# Fitting a helical minibinder to a Spirosoma TonB family protein

The starting design was a 92-residue helical minibinder that lay against its target mainly through its fourth helix. The target was a TonB family protein from Spirosoma, possibly just one domain of it.

Target sequence: MKTLILSLVAVALSMGQIHAQTLNDDHTFGEVVSKSIRYPELAHQQQKVSEAYVNFKVDAQGKITNMVILNASHVDKSFQQEINRVWQQLPPQSQKYQGDYVLPLSFVLDAKDKIKRAESDASILRQKSGQYTLLKEMVITGYL

Starting binder: MFDRVFELAENGRADEAYELFQEILDRLFRRGELSEAQFDEIERALERFIGLLRALEEEDPDDDVSKYKHQSLNRLGHVQDARARARARRAA

The predicted pose of the binder on its target:
Amino acid sequence: MKTLILSLVAVALSMGQIHAQTLNDDHTFGEVVSKSIRYPELAHQQQKVSEAYVNFKVDAQGKITNMVILNASHVDKSFQQEINRVWQQLPPQSQKYQGDYVLPLSFVLDAKDKIKRAESDASILRQKSGQYTLLKEMVITGYL
Amino acid sequence: MFDRVFELAENGRADEAYELFQEILDRLFRRGELSEAQFDEIERALERFIGLLRALEEEDPDDDVSKYKHQSLNRLGHVQDARARARARRAA
């Protein structure tokens, strides 16, 4: 009886972890974005960096919709254009991911660099807290 | 060319392996236009490295390992684009 109860608890915890699995861990989202997104050539040449807060929905059919860069005024247009290009090409996701998300997307020249978050950006994220799932930051490094 | 990278990775030193991998790639791209054989070698090495990081991530989820996996996938995409551009230049 004790062994059966422990097995049921382990199964329940595993099922809970499946439901808590983030979109970043899913091969049809996180790896696709990682492989597809580019540091824009002009931004790289000009040594520009940025952190973008990409807000989007996964609808009931798994389709990615309603992409908005929440802090667009602080994000160089070249980064915005690249983010738009990638989001327009993303495949449908598992319907289990239906919901609202924010992905912090950092373009840095060195993987060890961090971009200081502006207080206005932090305020936007706090104001909308509870309306979205905050995904783990994805870091895009300028290469060459 | 990547033997030391995989030595480090297989001995649990993923961060050092990742840094050395990027250093080698940066040097190769600075030297000039790469050959098809060099692109083959780089892509194979990146795919192998990503595979190792996936395996480590499955055994023991670790934010750093996941970060290096995503960054290596991104590098592979950039390498594939560079290869496509090199092919286009040679065809012109």

The binder's fourth helix ran along the target helix carrying Glu31, Ser34 and Lys35, then passed the target's loop residues Arg38 and Tyr143. Salt bridges joined it to the target's Glu31, Arg38 and Lys136.

All structures and outcomes here were computed by a prediction model, not measured. Each variant was built on the best design so far, called the template, and compared with it. Substitutions are always in the binder.

## The fourth helix and its surroundings

The first variant had serine in place of Asp63, which formed a salt bridge with the target's Lys136, and glutamine in place of Arg75, which packed on the target's Tyr143. It ranked worse. The pose shifted, Ser63 found no steady partner, and Gln75 only grazed the target's Tyr143 and Leu144. The binder's His78 also left that tyrosine. Either substitution could have been responsible.

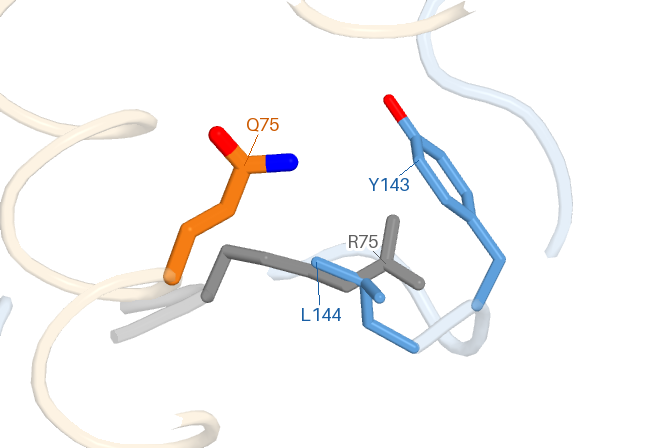
Glutamine in place of Arg75 near the target's Tyr143 and Leu144, with the old side chain gray, the new one orange and target residues blue. The close-ups each come from a single predicted structure, whose polar contacts are dashed; the text goes by what most predictions agree on, which may be fewer bonds.

Valine in place of Asp26, which brushed the target's Leu144, came with alanine in place of Leu76, which rested on the target's Lys35. The ranking was essentially unchanged. Neither new residue held a steady contact, but the binder's Phe29 and Arg75 settled against the target's Leu144, perhaps offsetting what was lost.

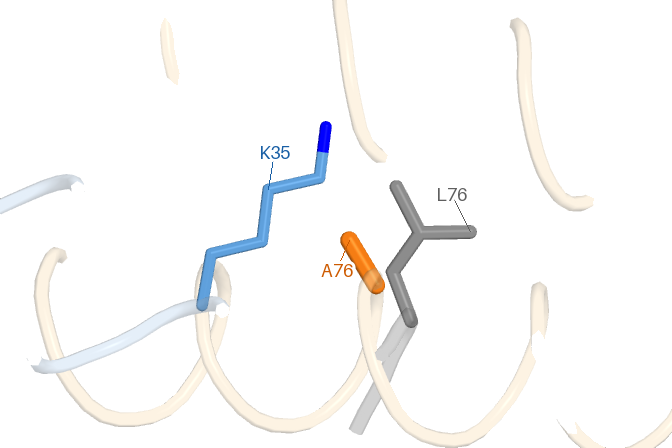
Alanine in place of Leu76, beside the target's Lys35.

Serine in place of His78 removed a ring that lay against the target's Arg38 and Tyr143. This variant was level with the template by the score and was not kept. The serine hardly reached either residue, while the binder's Asp81 now packed on the target's Arg38. In this pose the ring seemed dispensable.

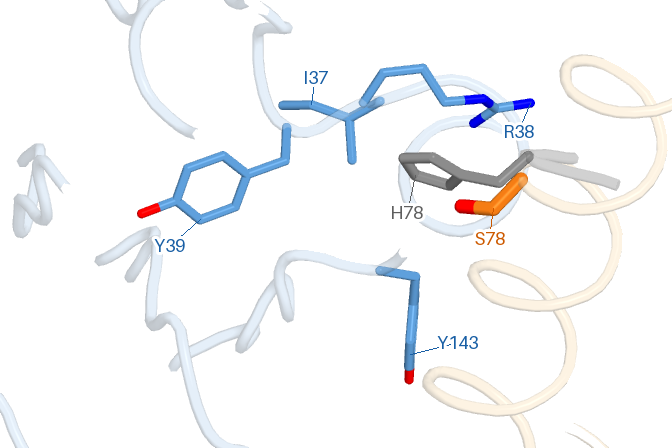
Serine in place of His78, with the target's Ile37, Arg38, Tyr39 and Tyr143.

Another variant combined isoleucine in place of Gln71 with glutamate in place of Gly77. Both old residues made backbone hydrogen bonds, Gln71 with the target's Tyr143 and Gly77 with its Arg38. The predicted loss was large. The model could not place the binder with confidence, leaving no contacts to show which change mattered.

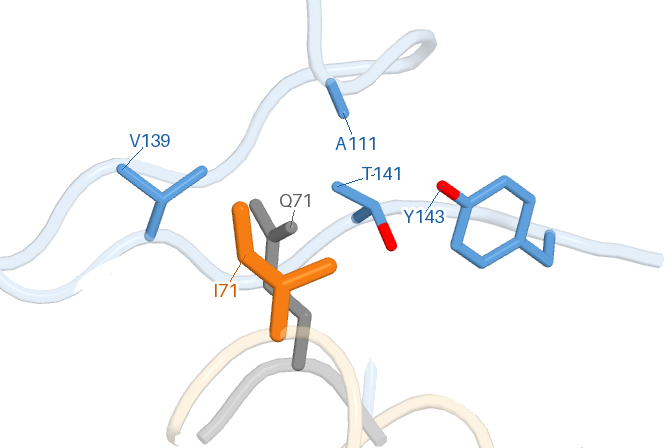
Isoleucine in place of Gln71, with the target's Ala111, Val139, Thr141 and Tyr143.

Glutamate in place of Asp81 lengthened the acid that formed a salt bridge with the target's Arg38. The change was computed to be neutral, and the template stayed. Glu81 kept the bridge and added packing on the arginine, suggesting that the charge mattered more than the exact reach.

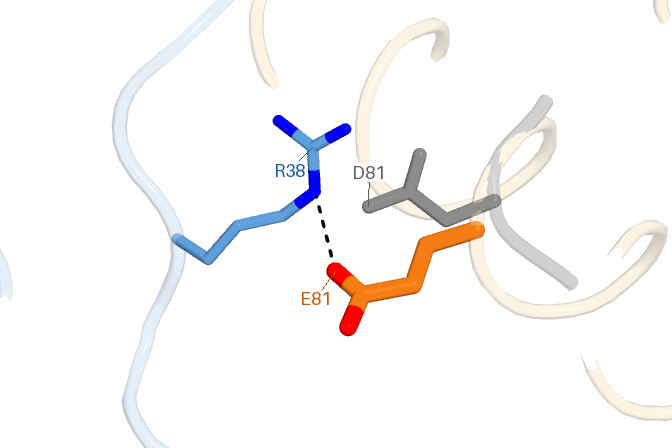
Glutamate in place of Asp81, beside the target's Arg38.

Glutamate in place of Gly77, the backbone partner of the target's Arg38, was then tried alone. This variant was expected to be a much weaker binder. Despite their opposite charge, the target's Lys35 and Arg38 made only faint contact with the glutamate. The binder's His70 and Leu76 lost their packing on the target's Ser34 and Lys35, respectively. Glycine probably allowed a close approach that a long side chain obstructed, which could also account for the earlier paired result.

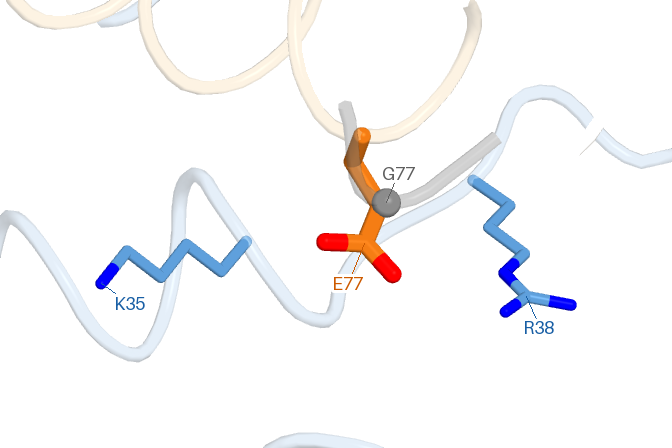
Glutamate in place of Gly77, near the target's Lys35 and Arg38.

## Along the target's Glu31 helix and near Tyr143

The binder's His70 packed on the target's Gly30 and Ser34 and hydrogen-bonded to the latter. With glutamine in its place, the design ranked about the same. Gln70 instead lay against the target's Met138 and bonded to the backbone of its Val139, apparently an even trade of one polar contact for another.

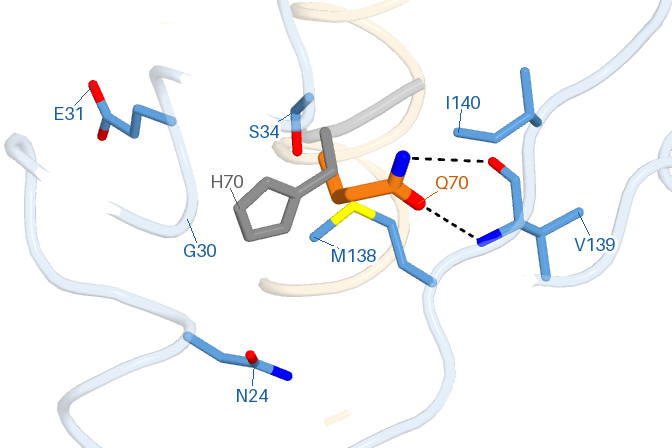
Glutamine in place of His70, among target residues including Gly30, Ser34, Met138 and Val139.

Glutamine in place of Asp63, the partner of the target's Lys136, was paired with phenylalanine in place of Leu73, which sat on the target's Glu31 and Ser34. There was no clear predicted gain or loss. Gln63 made no steady contact, but the binder's Asp64 took over the salt bridge. Phe73 extended its packing to the target's Lys35, while the binder's His70 lost its hydrogen bond to the target's Ser34. These changes may have cancelled out.

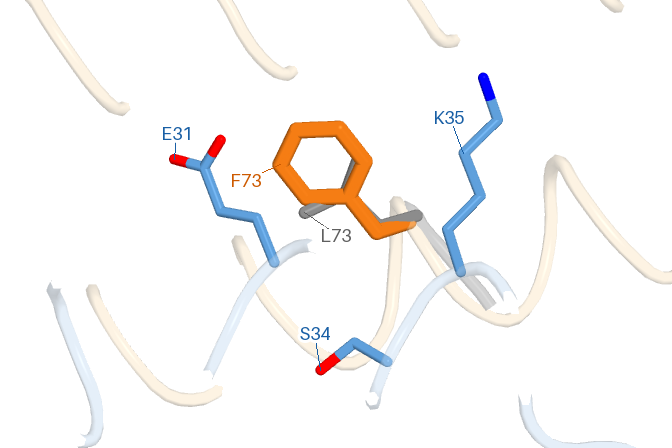
Phenylalanine in place of Leu73, with the target's Glu31, Ser34 and Lys35.

On the second helix, glutamate went in place of Tyr18, which only skimmed the target's Tyr143. The result was inferior by the score. Glu18 had no steady target contact, the pose moved, and the binder's Gln71 lost its backbone bond to the target's Tyr143. So slight an original contact explains little; the ring may have supported the binder's own helix packing.

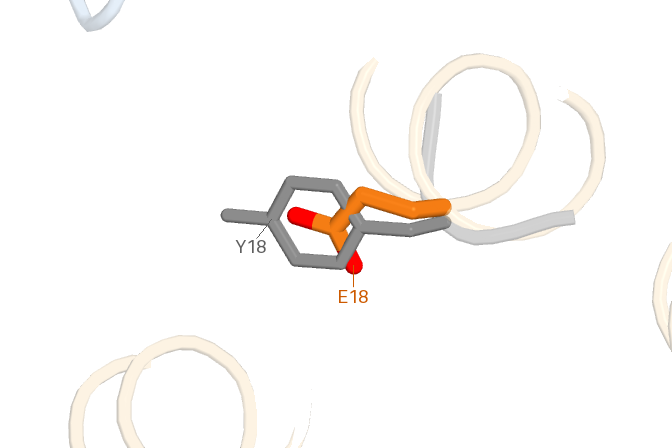
Glutamate in place of Tyr18, with the old binder laid onto the new pose and no target residue close enough to draw.

Two aromatics entered together: tyrosine in place of Arg54, which packed on the target's His27 and formed a salt bridge with its Glu31, and phenylalanine in place of Arg75, which lay on the target's Tyr143. The pair was computed to be unfavorable. Tyr54 hydrogen-bonded to the target's Glu31 and Phe75 still packed on the tyrosine, but the binder's Lys69 also lost its bridge to that glutamate. Weaker charge pairing may have contributed, though neither substitution was isolated.

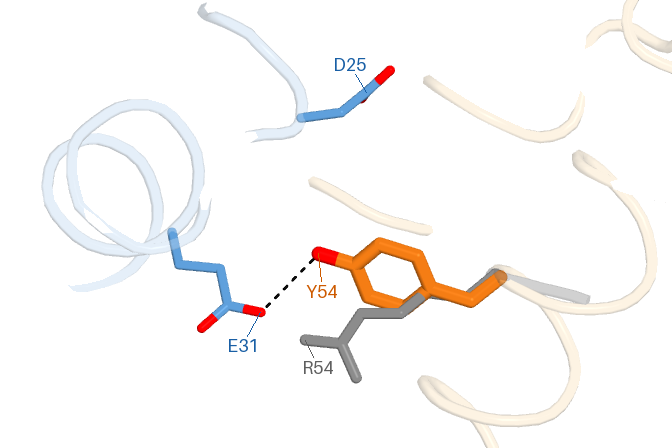
Tyrosine in place of Arg54 near the target's Asp25 and Glu31, with the old binder laid onto the new pose.

Glutamine in place of Arg75 returned on its own, again replacing the arginine on the target's Tyr143. It ranked worse. Gln75 scarcely met the ring, and the binder's Gln71 lost its backbone bond there. Arginine's long, flat, positive side chain can lie well against an aromatic face, a plausible reason why every variant lacking it fell behind.

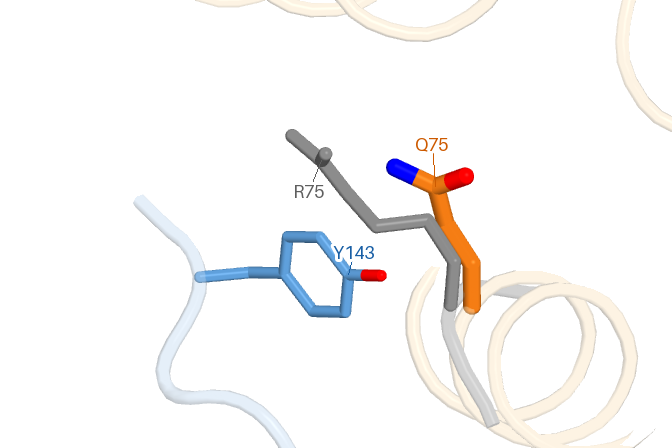
Glutamine in place of Arg75, beside the target's Tyr143.

Lysine in place of Ser66, which had no steady contact, came with isoleucine in place of Lys69, which formed a salt bridge with the target's Glu31. This was a predicted gain, and the variant became the template. Lys66 hydrogen-bonded to the backbone of the target's Asp25, and the binder's Glu57 no longer sat near that like charge, although its Asp63 now did. Ile69 only brushed the target's Glu31, on which the binder's His70 now packed. A positive charge may suit this acidic spot, but the credit belongs to the pair.

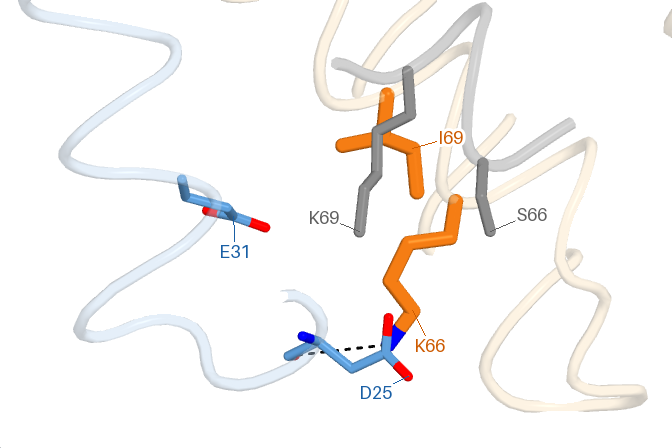
Isoleucine in place of Lys69 and lysine in place of Ser66, with the target's Asp25 and Glu31.

## Around the target's C-terminal end

On the template carrying Lys66 and Ile69, glutamate in place of Asp26 lengthened a residue that just reached the target's Leu144. The variant ranked far worse. Glu26 made the same marginal contact, and the binder's Lys66 even gained a salt bridge with the target's Asp25. The contacts do not explain the drop.

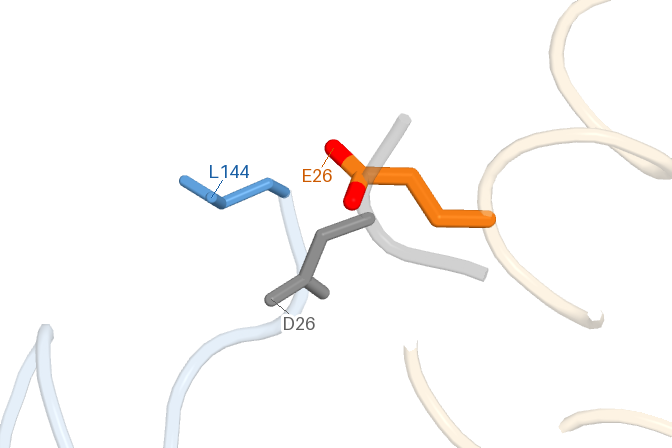
Glutamate in place of Asp26, near the target's Leu144.

Serine in place of His78 was revisited on this template, where the histidine packed on the target's Tyr143. This time the variant was expected to be a stronger binder, and it became the template. Ser78 hydrogen-bonded to the backbone of the target's Thr141 while still touching the tyrosine. The pose shifted and drew in the second helix, with the binder's Gln22 on the target's Ala111 and its Leu25 on the target's Tyr143, though the bridge from Asp63 to the target's Lys136 was lost. The smaller side chain probably made room for this arrangement. Since it had been neutral before, its benefit appeared to depend on the substitutions at 66 and 69.

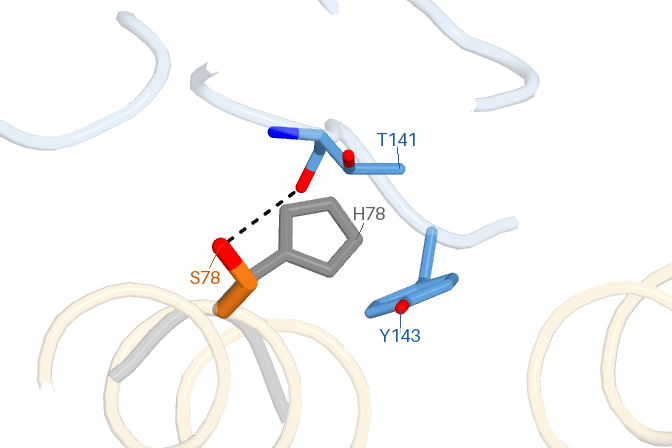
Serine in place of His78 beside the target's Thr141 and Tyr143, with the old binder laid onto the new pose.

In the new pose, the binder's Arg85 packed on the target's Glu41 and His44, formed a salt bridge with that glutamate and bonded to the backbone of the target's Tyr143. Asparagine in its place brought a large predicted loss. No reliable pose emerged. A short, neutral side chain presumably could neither span those partners nor pair with the acid.

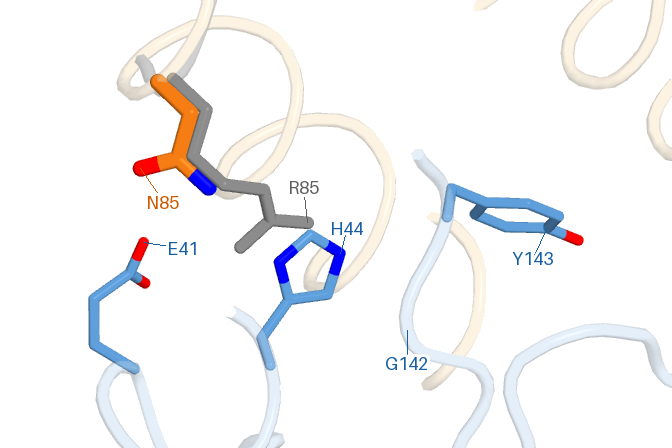
Asparagine in place of Arg85, laid onto the earlier pose, with the target's Glu41, His44, Gly142 and Tyr143.

The binder's Asp26 now lay against the target's Ala111 and the like-charged Asp110, while its Ile69 only grazed the target's Glu31. Arginine in place of Asp26 with methionine in place of Ile69 was far inferior by the score. Arg26 packed on the target's Leu144 instead of pairing with the acid, and Met69 remained marginal. The pose shifted, stripping the binder's Leu25 and Phe29 from the target's Tyr143. Length at position 26 may be the problem, since glutamate also fared badly and the variant with valine did not, but the templates differed and methionine's share is unknown.

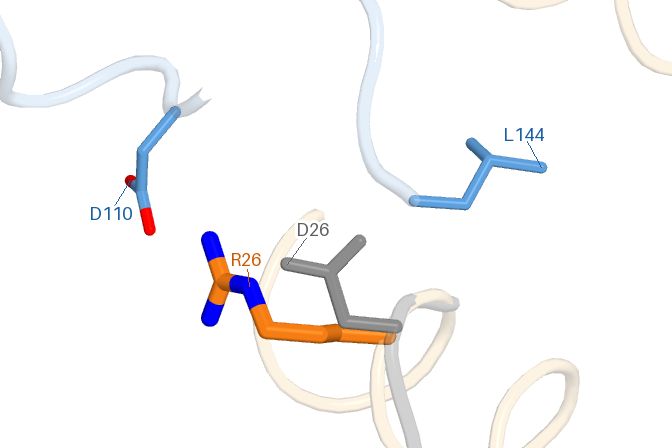
Arginine in place of Asp26 near the target's Asp110 and Leu144, with the old binder laid onto the new pose.

Phenylalanine in place of Leu73, now packed on the target's Glu31 and Lys35, was combined with asparagine in place of Arg89, which lightly touched the target's Leu144. Together they were computed to be highly unfavorable. The binder's placement became uncertain. Phenylalanine had been tolerated in an earlier pair, so either the shifted pose had less room for it or Arg89 mattered more than its contact suggested.

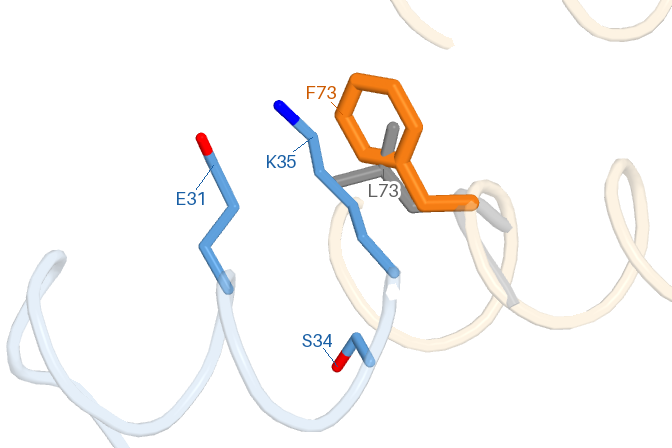
Phenylalanine in place of Leu73, laid onto the earlier pose, with the target's Glu31, Ser34 and Lys35.

Glutamine in place of Phe29 removed a ring that rested on the target's Tyr143. The design ranked much worse. Gln29 bonded to the backbone of the target's Leu144, but the pose moved and the binder's Gln22 and Leu25 lost their packing. The phenylalanine likely held the second helix against the tyrosine in a way a polar side chain could not.

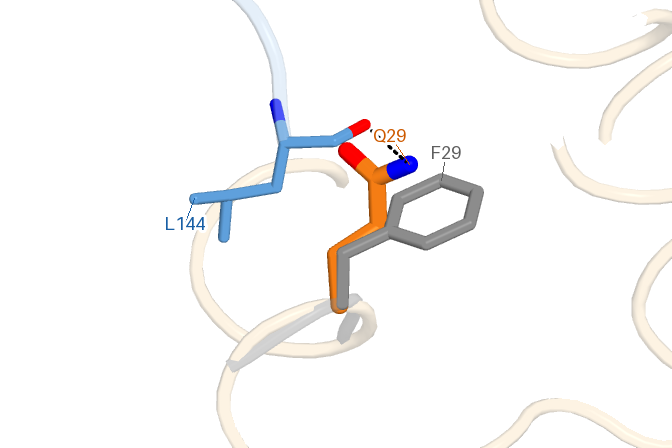
Glutamine in place of Phe29 beside the target's Leu144, with the old binder laid onto the new pose.

Tryptophan in place of Asp81 replaced the salt-bridge partner of the target's Arg38. The variant was expected to be a far weaker binder, and no dependable pose was found. Because glutamate had been tolerated here on the starting design, the lost charge, the added bulk or both were the likely cause.

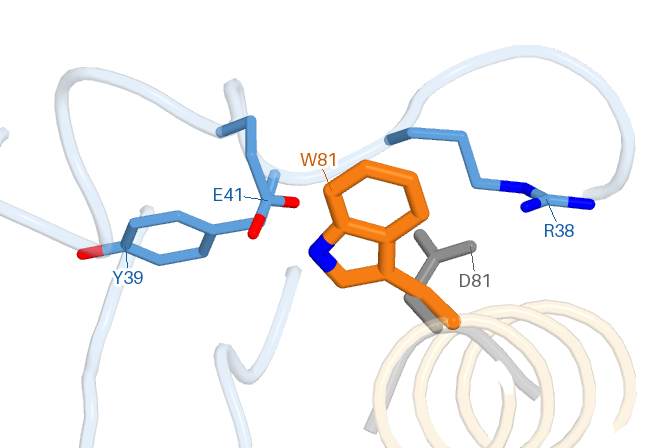
Tryptophan in place of Asp81, laid onto the earlier pose, with the target's Arg38, Tyr39 and Glu41.

## What this target wants

The best design overall carried lysine in place of Ser66, isoleucine in place of Lys69 and serine in place of His78. It ranked far better than the start, with a confidently predicted interface.

Final binder: MFDRVFELAENGRADEAYELFQEILDRLFRRGELSEAQFDEIERALERFIGLLRALEEEDPDDDVKKYIHQSLNRLGSVQDARARARARRAA

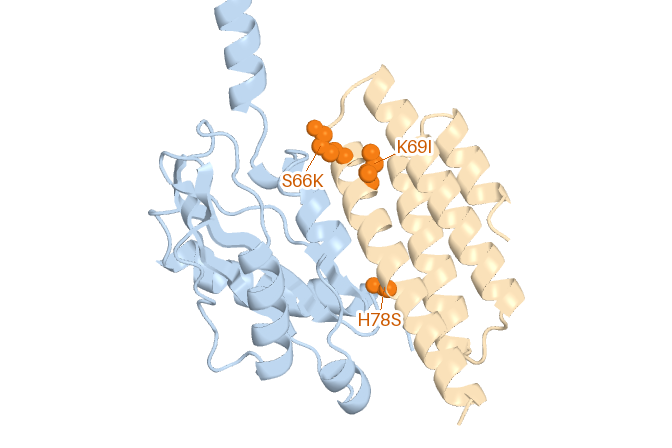
The final complex, with the target pale blue, the binder pale orange and the side chains that differ from the start as orange spheres.

The predictions favored surrounding the target's Tyr143, here with the binder's Leu25, Phe29, Arg75, Ser78, Val79 and Ala82. Within that group they preferred an aromatic ring at 29, arginine at 75 and, once Lys66 and Ile69 were present, a small hydrogen-bonding residue at 78.

They also favored complementary charges nearby: an acid at binder position 81 for the target's Arg38, and arginine at 85 for its Glu41. Along the target's helix, the best model placed Lys66 at the target's Asp25 and Arg54 at its Glu31, with His70 and Leu73 supplying packing and Asn74 bonding to the target's backbone.

The predictions argued against glutamate in place of Gly77 or Tyr18, long side chains at 26, tryptophan at 81, and shorter, neutral amides at 75 or 85. They also favored checking each substitution on the current template, since the same serine was neutral on one and a predicted gain on another.